Reading a minibinder interface on a STAS/SEC14 domain-containing protein

The target is a STAS/SEC14 domain-containing protein from Agarivorans, and the sequence used here may be one domain of it. The site is a mostly helical patch bordered by loops, which a 63-residue minibinder covers with its first two helices.

Target sequence: MEIEGTGPWNLEQMEESGGAAAPILDQLLDSPWGVLATFHGETFYTEDAANQLIEWLKVEKQRGRVATALILTHASVPELAKWHLSQIYIQAGETVQIFTDKGEALSWLKQKIAEYEQQAAFEDHL

Starting binder sequence: SSPAERLAHYEALLSILQSIFRKSKKKGVLDKDGARAAIHELMDLAPDSAEVNRELREILAQV

Folding the sequences together gives this model.
């Protein structure tokens, strides 16, 4: 799944995005999947929006979300943005990595999905 | 942008940084390299704000 957005984000914008994403998530339930997220601008969530994102990530992880690759295309404070976003995903228990190259991000996601599928097949035989 | 608007922007960024630091410290999982990078970034962005830079130095001392 590939998503794109321009920050900053508040809770209202998060709730509107979640409503739009639900039909897509229903199509993904039969197999593991990854997210490529391309973010523009000031990539900060308000505290309530960040808490909502954490809860959605936890639910999506139970529904086959394996990993998230982040691309930050334009940020005035890239180090603070990286730290903010990383802490959200880590708190949700998400496998996350930040990239500058889309090709590397996609390759990394494919590897994480393959690792997940191999581990799941092993556990099914136990 | 006006000096007041710039100061309000720096204070908003400082608030975000303080929130991340507090959560990370409470959980016992502080990314020291990420924290130092973010702190130095804000110091470079707002060199003339003595109050913001003082608070950033206090946090840096705890990293």
């Amino acid at each position: 799944m590939e998503i794109e957005g321009t920050g900053p984000w508040n809770l209202e914008q998060m709730e509107e995005s979640g409503g739009a994403a639900a039909p897509i998530l229903d199509q993904l339930l039969d197999s593991p999947w990854g997210v490529l997220a391309t973010f523009h601008g000031e990539t900060f969530y308000t505290e309530d929006a960040a808490n909502q994102l954490i809860e959605w990530l936890k639910v999506e992880k139970q529904r086959g979300r394996v990993a998230t690759a982040l691309i930050l295309t334009h940020a005035s404070v890239p180090e603070l943005a990286k730290w903010h976003l990383s802490q959200i995903y880590i708190q949700a228990g998400e496998t996350v990595q930040i990239f500058t190259d889309k090709g590397e991000a996609l390759s990394w996601l494919k590897q994480k999905i393959a690792e997940y599928e191999q581990q799941a097949a092993f556990e099914d035989h136990l | 942008s006006s000096p007041a608007e710039r100061l309000a922007h720096y204070e908003a960024l400082l608030s975000i940084l303080q929130s991340i630091f507090r959560k990370s410290k409470k959980k016992g999982v502080l990314d020291k390299d990420g924290a130092r990078a973010a702190i130095h970034e804000l110091m470079d962005l707002a060199p003339d704000s003595a109050e913001v830079n003082r608070e950033l130095r206090e946090i840096l001392a705890q990293v």

On the target, helices contribute E47, P78, E79, L80, W83, H84, Q87, I90 and Q91 to the site, while loops add E42, F44, Y45 and V77. All structures and outcomes here are computed, and none rests on a measurement. Each variant is made from, and compared with, the best design so far, called the reference. The starting binder is the first reference.

1. Q: What does K27A, in helix 1 of the binder, do? A: It is predicted to boost binding. Alanine rests against target Q91 just as lysine does, so that contact needs neither a long side chain nor a charge. Elsewhere, binder R22 gains a salt bridge with target E47. This pairing may supply the benefit, since the contact at position 27 alone does not explain it. K27A is carried forward.

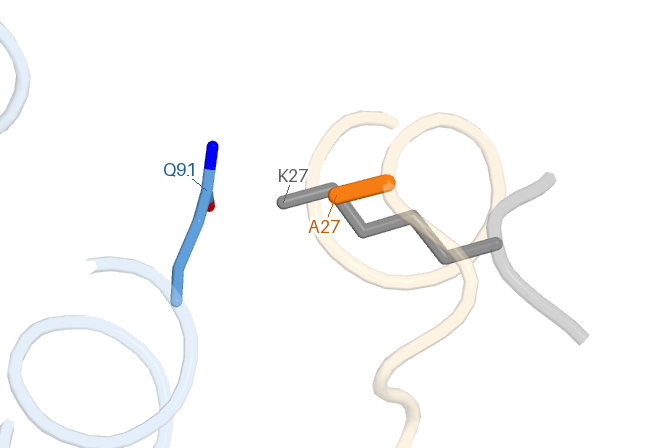
K27A beside target Q91, with the old side chain in gray, the new one in orange and the target in blue. In every panel, a dashed line is a polar contact in that particular model; the discussion ignores those that don't recur across predictions.

2. Q: How does A12F, earlier in helix 1, compare with the reference? A: Expected affinity stays about the same. Alanine has no lasting contact with the target, whereas phenylalanine reaches target P8 and F44, and binder H9 gains a hydrogen bond to target E42. However, binder A27 loses target Q91, and binder V29 loses target Q87 and I90. Gains at one end of the helix may offset losses around the other. The reference keeps A12.

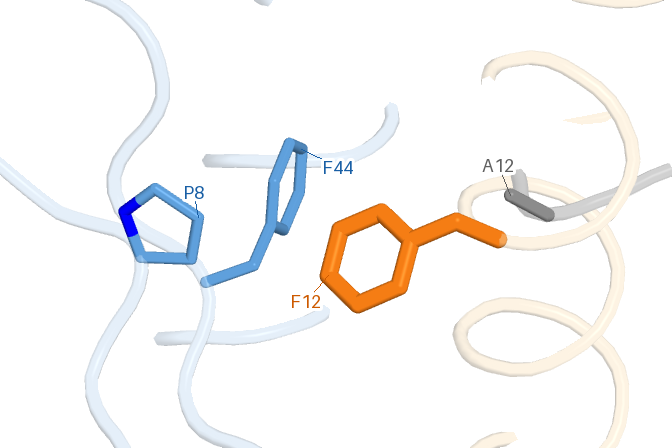
A12F with target P8 and F44.

3. Q: What follows from L45V in helix 2? A: The variant is predicted to bind about as tightly as the reference. Leucine lies against target V77, which the shorter valine only grazes. Binder I16 picks up target H84, while binder A27 lets go of target Q91. Close contact between position 45 and the target seems to matter little, and the mutation is not kept.

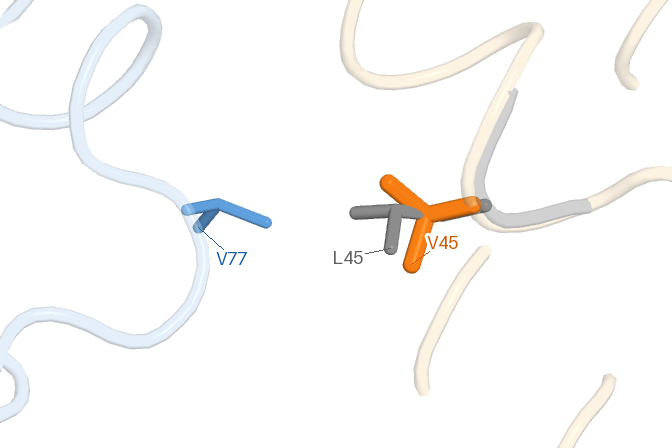
L45V next to target V77.

4. Q: What happens with L17K, in the middle of helix 1? A: This mutation is predicted to diminish binding greatly. Leucine nestles against the nonpolar side chains of target L80 and W83. With lysine, the binder cannot be placed reliably on the target, so its new contacts are unknown. A likely cause is the cost of drawing a charged group out of water onto a hydrophobic surface. L17 stays.

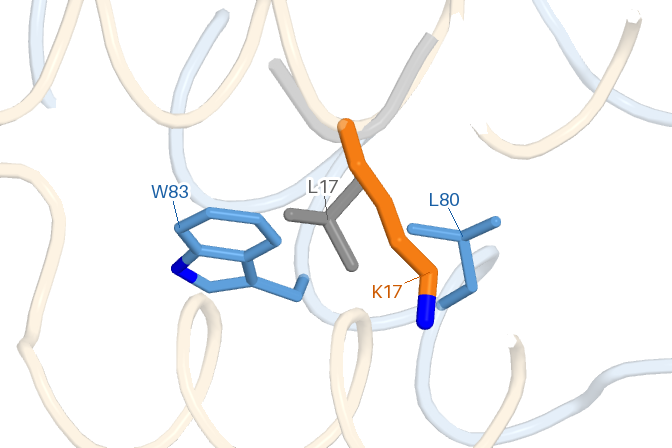
L17K laid onto the pose of the reference, with target L80 and W83.

5. Q: How does the binder respond to G34W in helix 2? A: It is predicted to bind more weakly. Glycine scarcely meets target W83. Tryptophan spreads over target K82, W83, S86 and I98 and hydrogen bonds to target E79, including its backbone. Meanwhile, helix 1 of the binder loses the R22 salt bridge to target E47, the K23 hydrogen bond to target N51 and the A27 contact with target Q91. The bulky ring may shift the binder, costing more at a distance than it earns locally. G34 is retained.

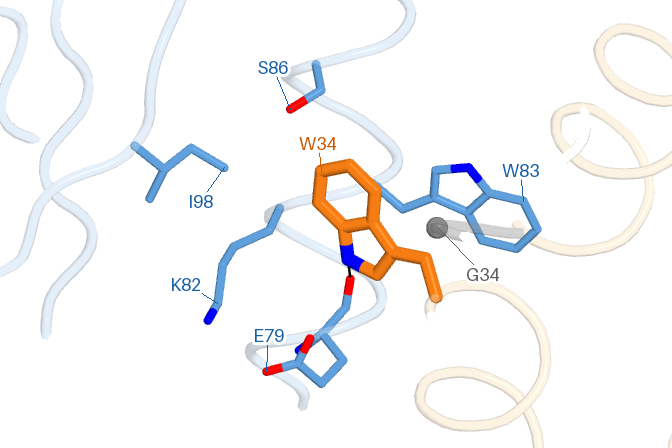
G34W among target E79, K82, W83, S86 and I98.

6. Q: What is the effect of K23T in helix 1? A: It is expected to enhance affinity. Lysine lies along target E47 and hydrogen bonds to target N51, whereas threonine bonds to target Q91. Binder S24 also gains a hydrogen bond to target Q91, and binder S19 to target E47, although binder A27 and L30 lose touch with target Q91 and W83, respectively. A short polar side chain plausibly lets this stretch of helix settle against the polar edge of the site. K23T joins K27A in the reference.

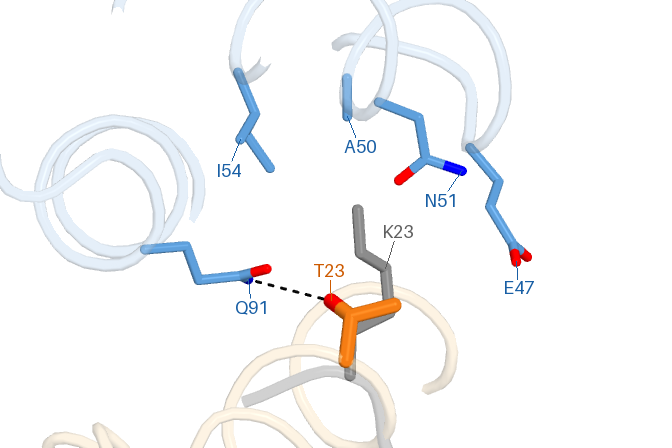
K23T with target E47, A50, N51, I54 and Q91.

7. Q: What does I20H, one turn earlier in helix 1, do? A: The variant is predicted to bind far more weakly. Isoleucine sits against target W83 and Q87. Histidine keeps those partners, extends to target H84 and I88, and hydrogen bonds to H84. Binder L30 replaces binder F21 against target W83, and binder S19 loses its bond to target E47. The added contacts do not explain so large a drop, but the rigid polar ring may fit this space poorly or be costly to bury. The mutation is dropped.

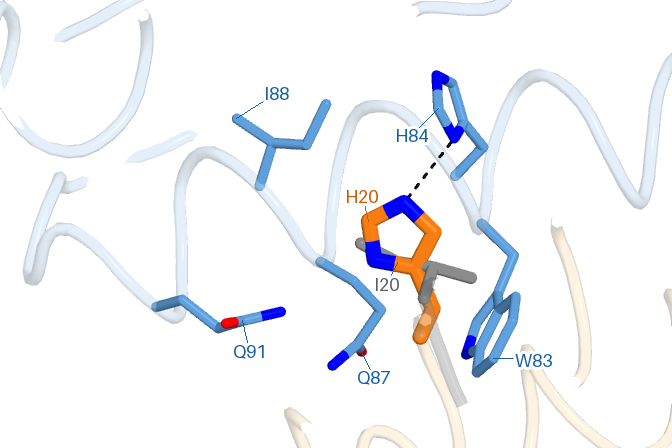
I20H with target W83, H84, Q87, I88 and Q91.

8. Q: How does I20T fare at the same position? A: Threonine is predicted to boost binding. It preserves isoleucine's contacts with target W83 and Q87 and adds a hydrogen bond to target H84, while binder T23 comes to rest on target E47. Binder S19 and F21 lose the same contacts as in the histidine variant, so those losses cannot account for the difference. The bond to H84 seems to pay when it comes from a compact side chain, branched like isoleucine. The reference now carries I20T+K23T+K27A.

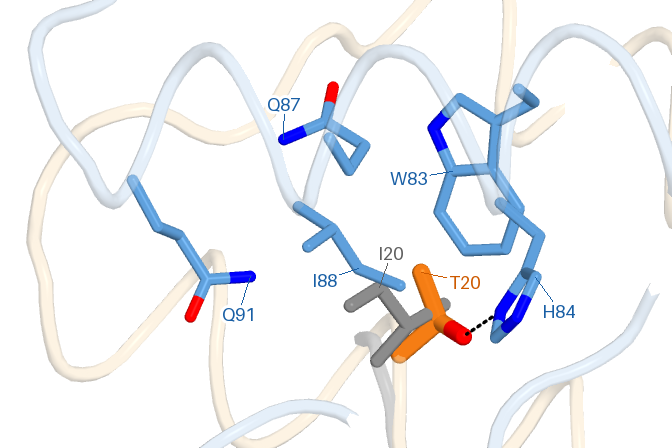
I20T with target W83, H84, Q87, I88 and Q91.

9. Q: What comes of L17V in helix 1? A: Predicted binding is essentially unchanged. Leucine touches target L80 and W83, while valine reaches only L80. Taken with L17K, this suggests that nonpolar character matters more here than the full length of leucine. The reference keeps L17.

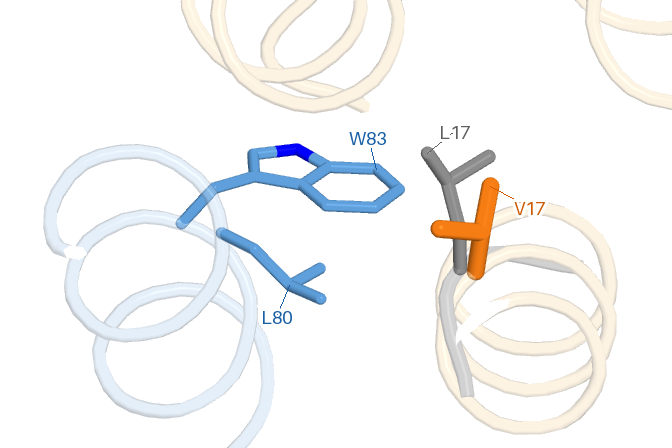
L17V beside target L80 and W83.

10. Q: What does P47E, in the binder loop after helix 2, do? A: It is expected to leave affinity much as it is. Neither proline nor glutamate holds a steady contact with the target. Elsewhere, binder E41 comes close to the like charge of target E79, and binder L42 loses target L80, but these shifts have no clear net effect. The mutation is not adopted.

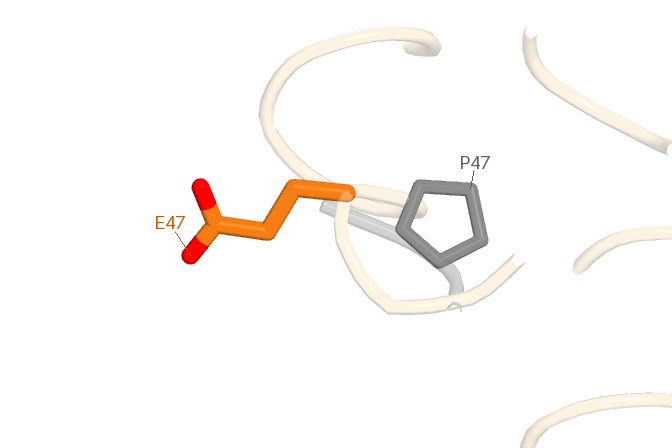
P47E in the binder, with no target residue close enough to be drawn.

11. Q: How does L13F in helix 1 compare? A: The variant and the reference are predicted to bind about equally well. Phenylalanine covers the same target residues as leucine, namely F44, V77 and L80. This hydrophobic patch apparently has room for an aromatic ring but offers no reward for the extra bulk. L13 remains.

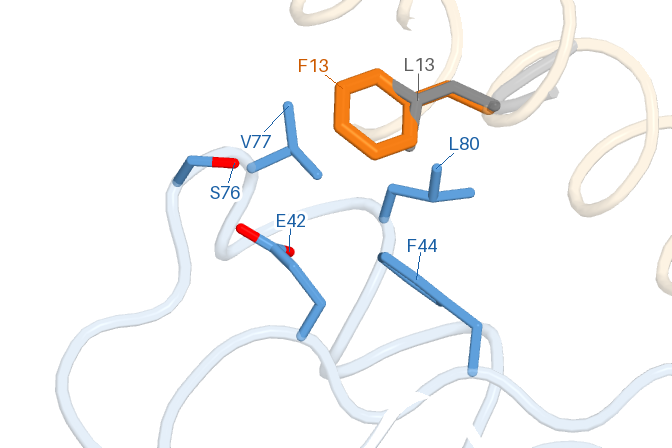
L13F with target E42, F44, S76, V77 and L80.

12. Q: What happens with T20V in helix 1? A: The mutation is expected to reduce affinity. Valine contacts target W83, H84 and Q87 but cannot form threonine's hydrogen bond to H84. Binder S19 regains its bond to target E47, which evidently does not compensate. Valine has nearly the shape of threonine, with a methyl in place of the hydroxyl, so the comparison points to the hydroxyl as the useful feature. T20 stays.

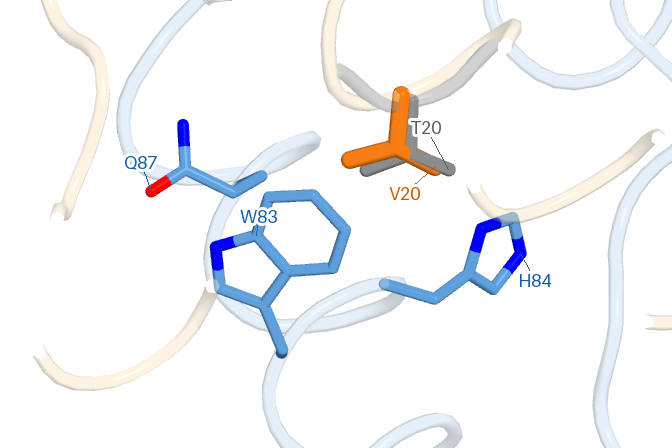
T20V against target W83, H84 and Q87.

13. Q: What is the effect of T23S in helix 1? A: Little change in binding is predicted. Serine keeps the hydrogen bond to target Q91 and gives up threonine's contact with target E47. A short side chain with a hydroxyl appears sufficient here, with the methyl group adding little. The reference keeps T23.

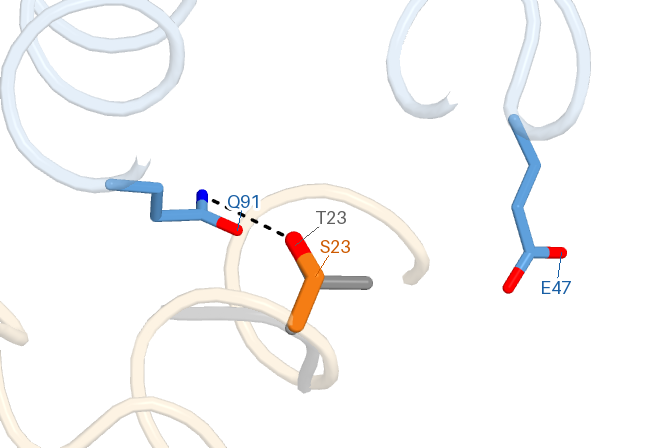
T23S with target E47 and Q91.

14. Q: What follows from D31E, in the loop between helices 1 and 2? A: Affinity is expected to hold steady. Both residues hydrogen bond to target W83 and Q87 through the binder's backbone, which probably explains why the side chain can be lengthened. Aspartate's additional packing against target W83 disappears, as does that of binder L17, without evident cost. D31 is retained.

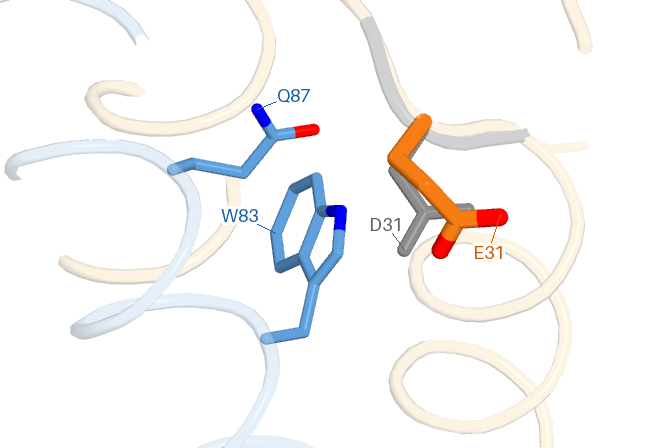
D31E beside target W83 and Q87.

15. Q: How does the binder respond to F21Y in helix 1? A: It is predicted to bind about as tightly as before. Phenylalanine only brushes target W83, whereas tyrosine makes fuller contact, and binder H9 gains a hydrogen bond to target E42. The contacts do not reveal why these additions bring no clear benefit. The mutation is set aside.

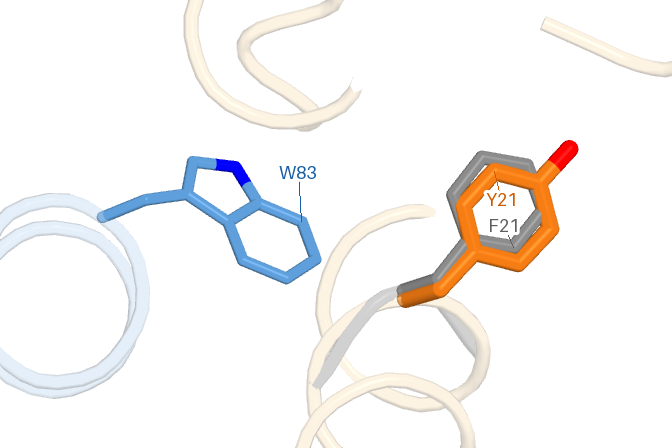
F21Y next to target W83.

16. Q: What does E41V in helix 2 do? A: Predicted binding hardly moves. Glutamate lies across target V77, P78 and E79 and hydrogen bonds to the backbone of target E79 and L80. Valine touches only E79, and binder L13 also loses target V77. Glutamate's bonds may do little more than repay the cost of holding a charge, partly out of water, near an acidic target residue. The reference keeps E41.

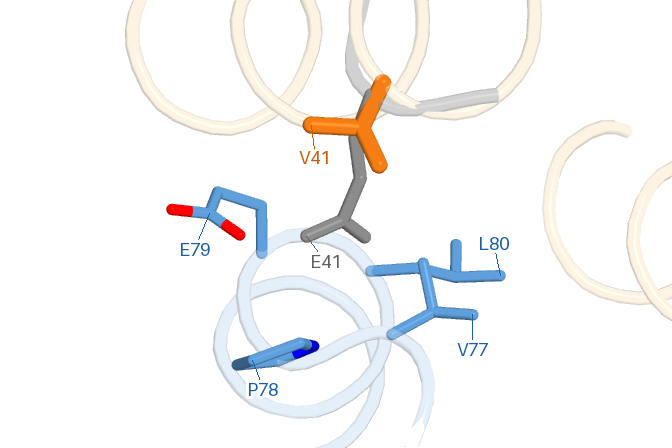
E41V with target V77, P78, E79 and L80.

17. Q: How does L45G in helix 2 fare? A: No appreciable change in affinity is expected. Removing the side chain ends leucine's contact with target V77, and glycine finds no steady partner. This agrees with L45V in suggesting that the contact is dispensable. L45 stays in the reference.

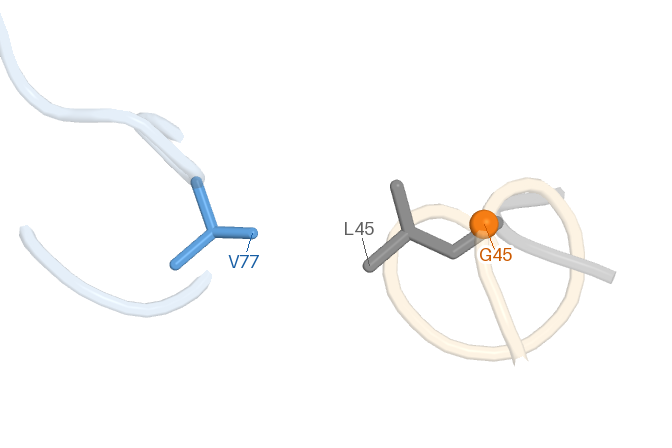
L45G near target V77.

18. Q: What comes of A35V in helix 2? A: The variant is predicted to bind on a par with the reference. Valine leans on target W83 as alanine does, but binder A38, a turn away, loses its own contact with that ring. The larger side chain may simply redistribute the packing. The mutation is not kept.

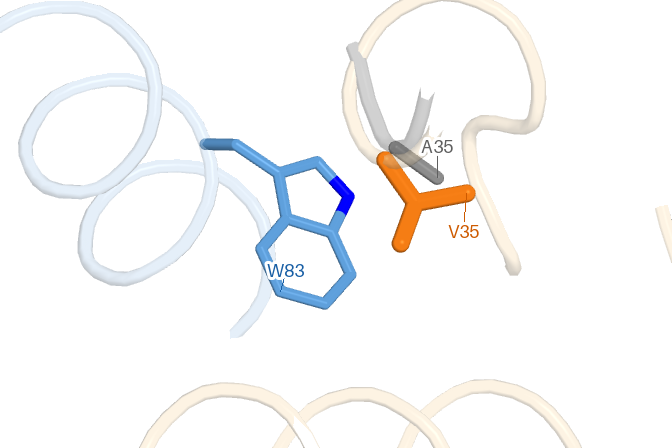
A35V against target W83.

The best design overall is variant 8, which carries I20T+K23T+K27A. It is predicted to bind far more tightly than the starting binder, and its interface is modelled with confidence.

Final binder sequence: SSPAERLAHYEALLSILQSTFRTSKKAGVLDKDGARAAIHELMDLAPDSAEVNRELREILAQV

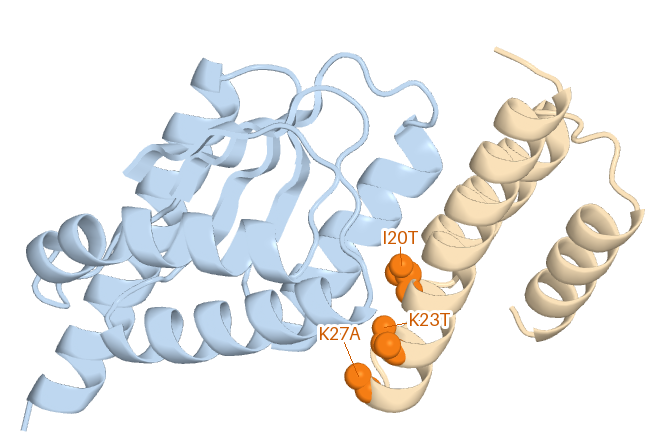
The whole final complex, with the target in pale blue, the binder in pale orange and the side chains of I20T+K23T+K27A as orange spheres.

For this target, the predictions favor a hydrophobic center flanked by short polar side chains. Binder L13, I16, L17, A35, A38 and L42 cover the nonpolar surface formed by target F44, V77, L80 and W83. Nonpolar replacements at binder positions 13, 17 and 35 are tolerated without clear gain. On the polar side, the favored binder residues are threonine at 20, bonding to target H84, threonine or serine at 23, bonding to target Q91, and alanine over lysine at 27. In the final model, binder R22 also pairs with target E47, while binder S24 and the backbone of binder V29 and D31 hold target Q87, though no variant isolates the worth of those bonds.

Binder positions 12, 21, 31, 41, 45 and 47 accept the mutations tried with little predicted effect. The predictions argue against lysine at 17, tryptophan at 34, and histidine or loss of the hydroxyl at 20. They favor side chains whose size and polarity suit the facing target surface over those that merely touch more of it.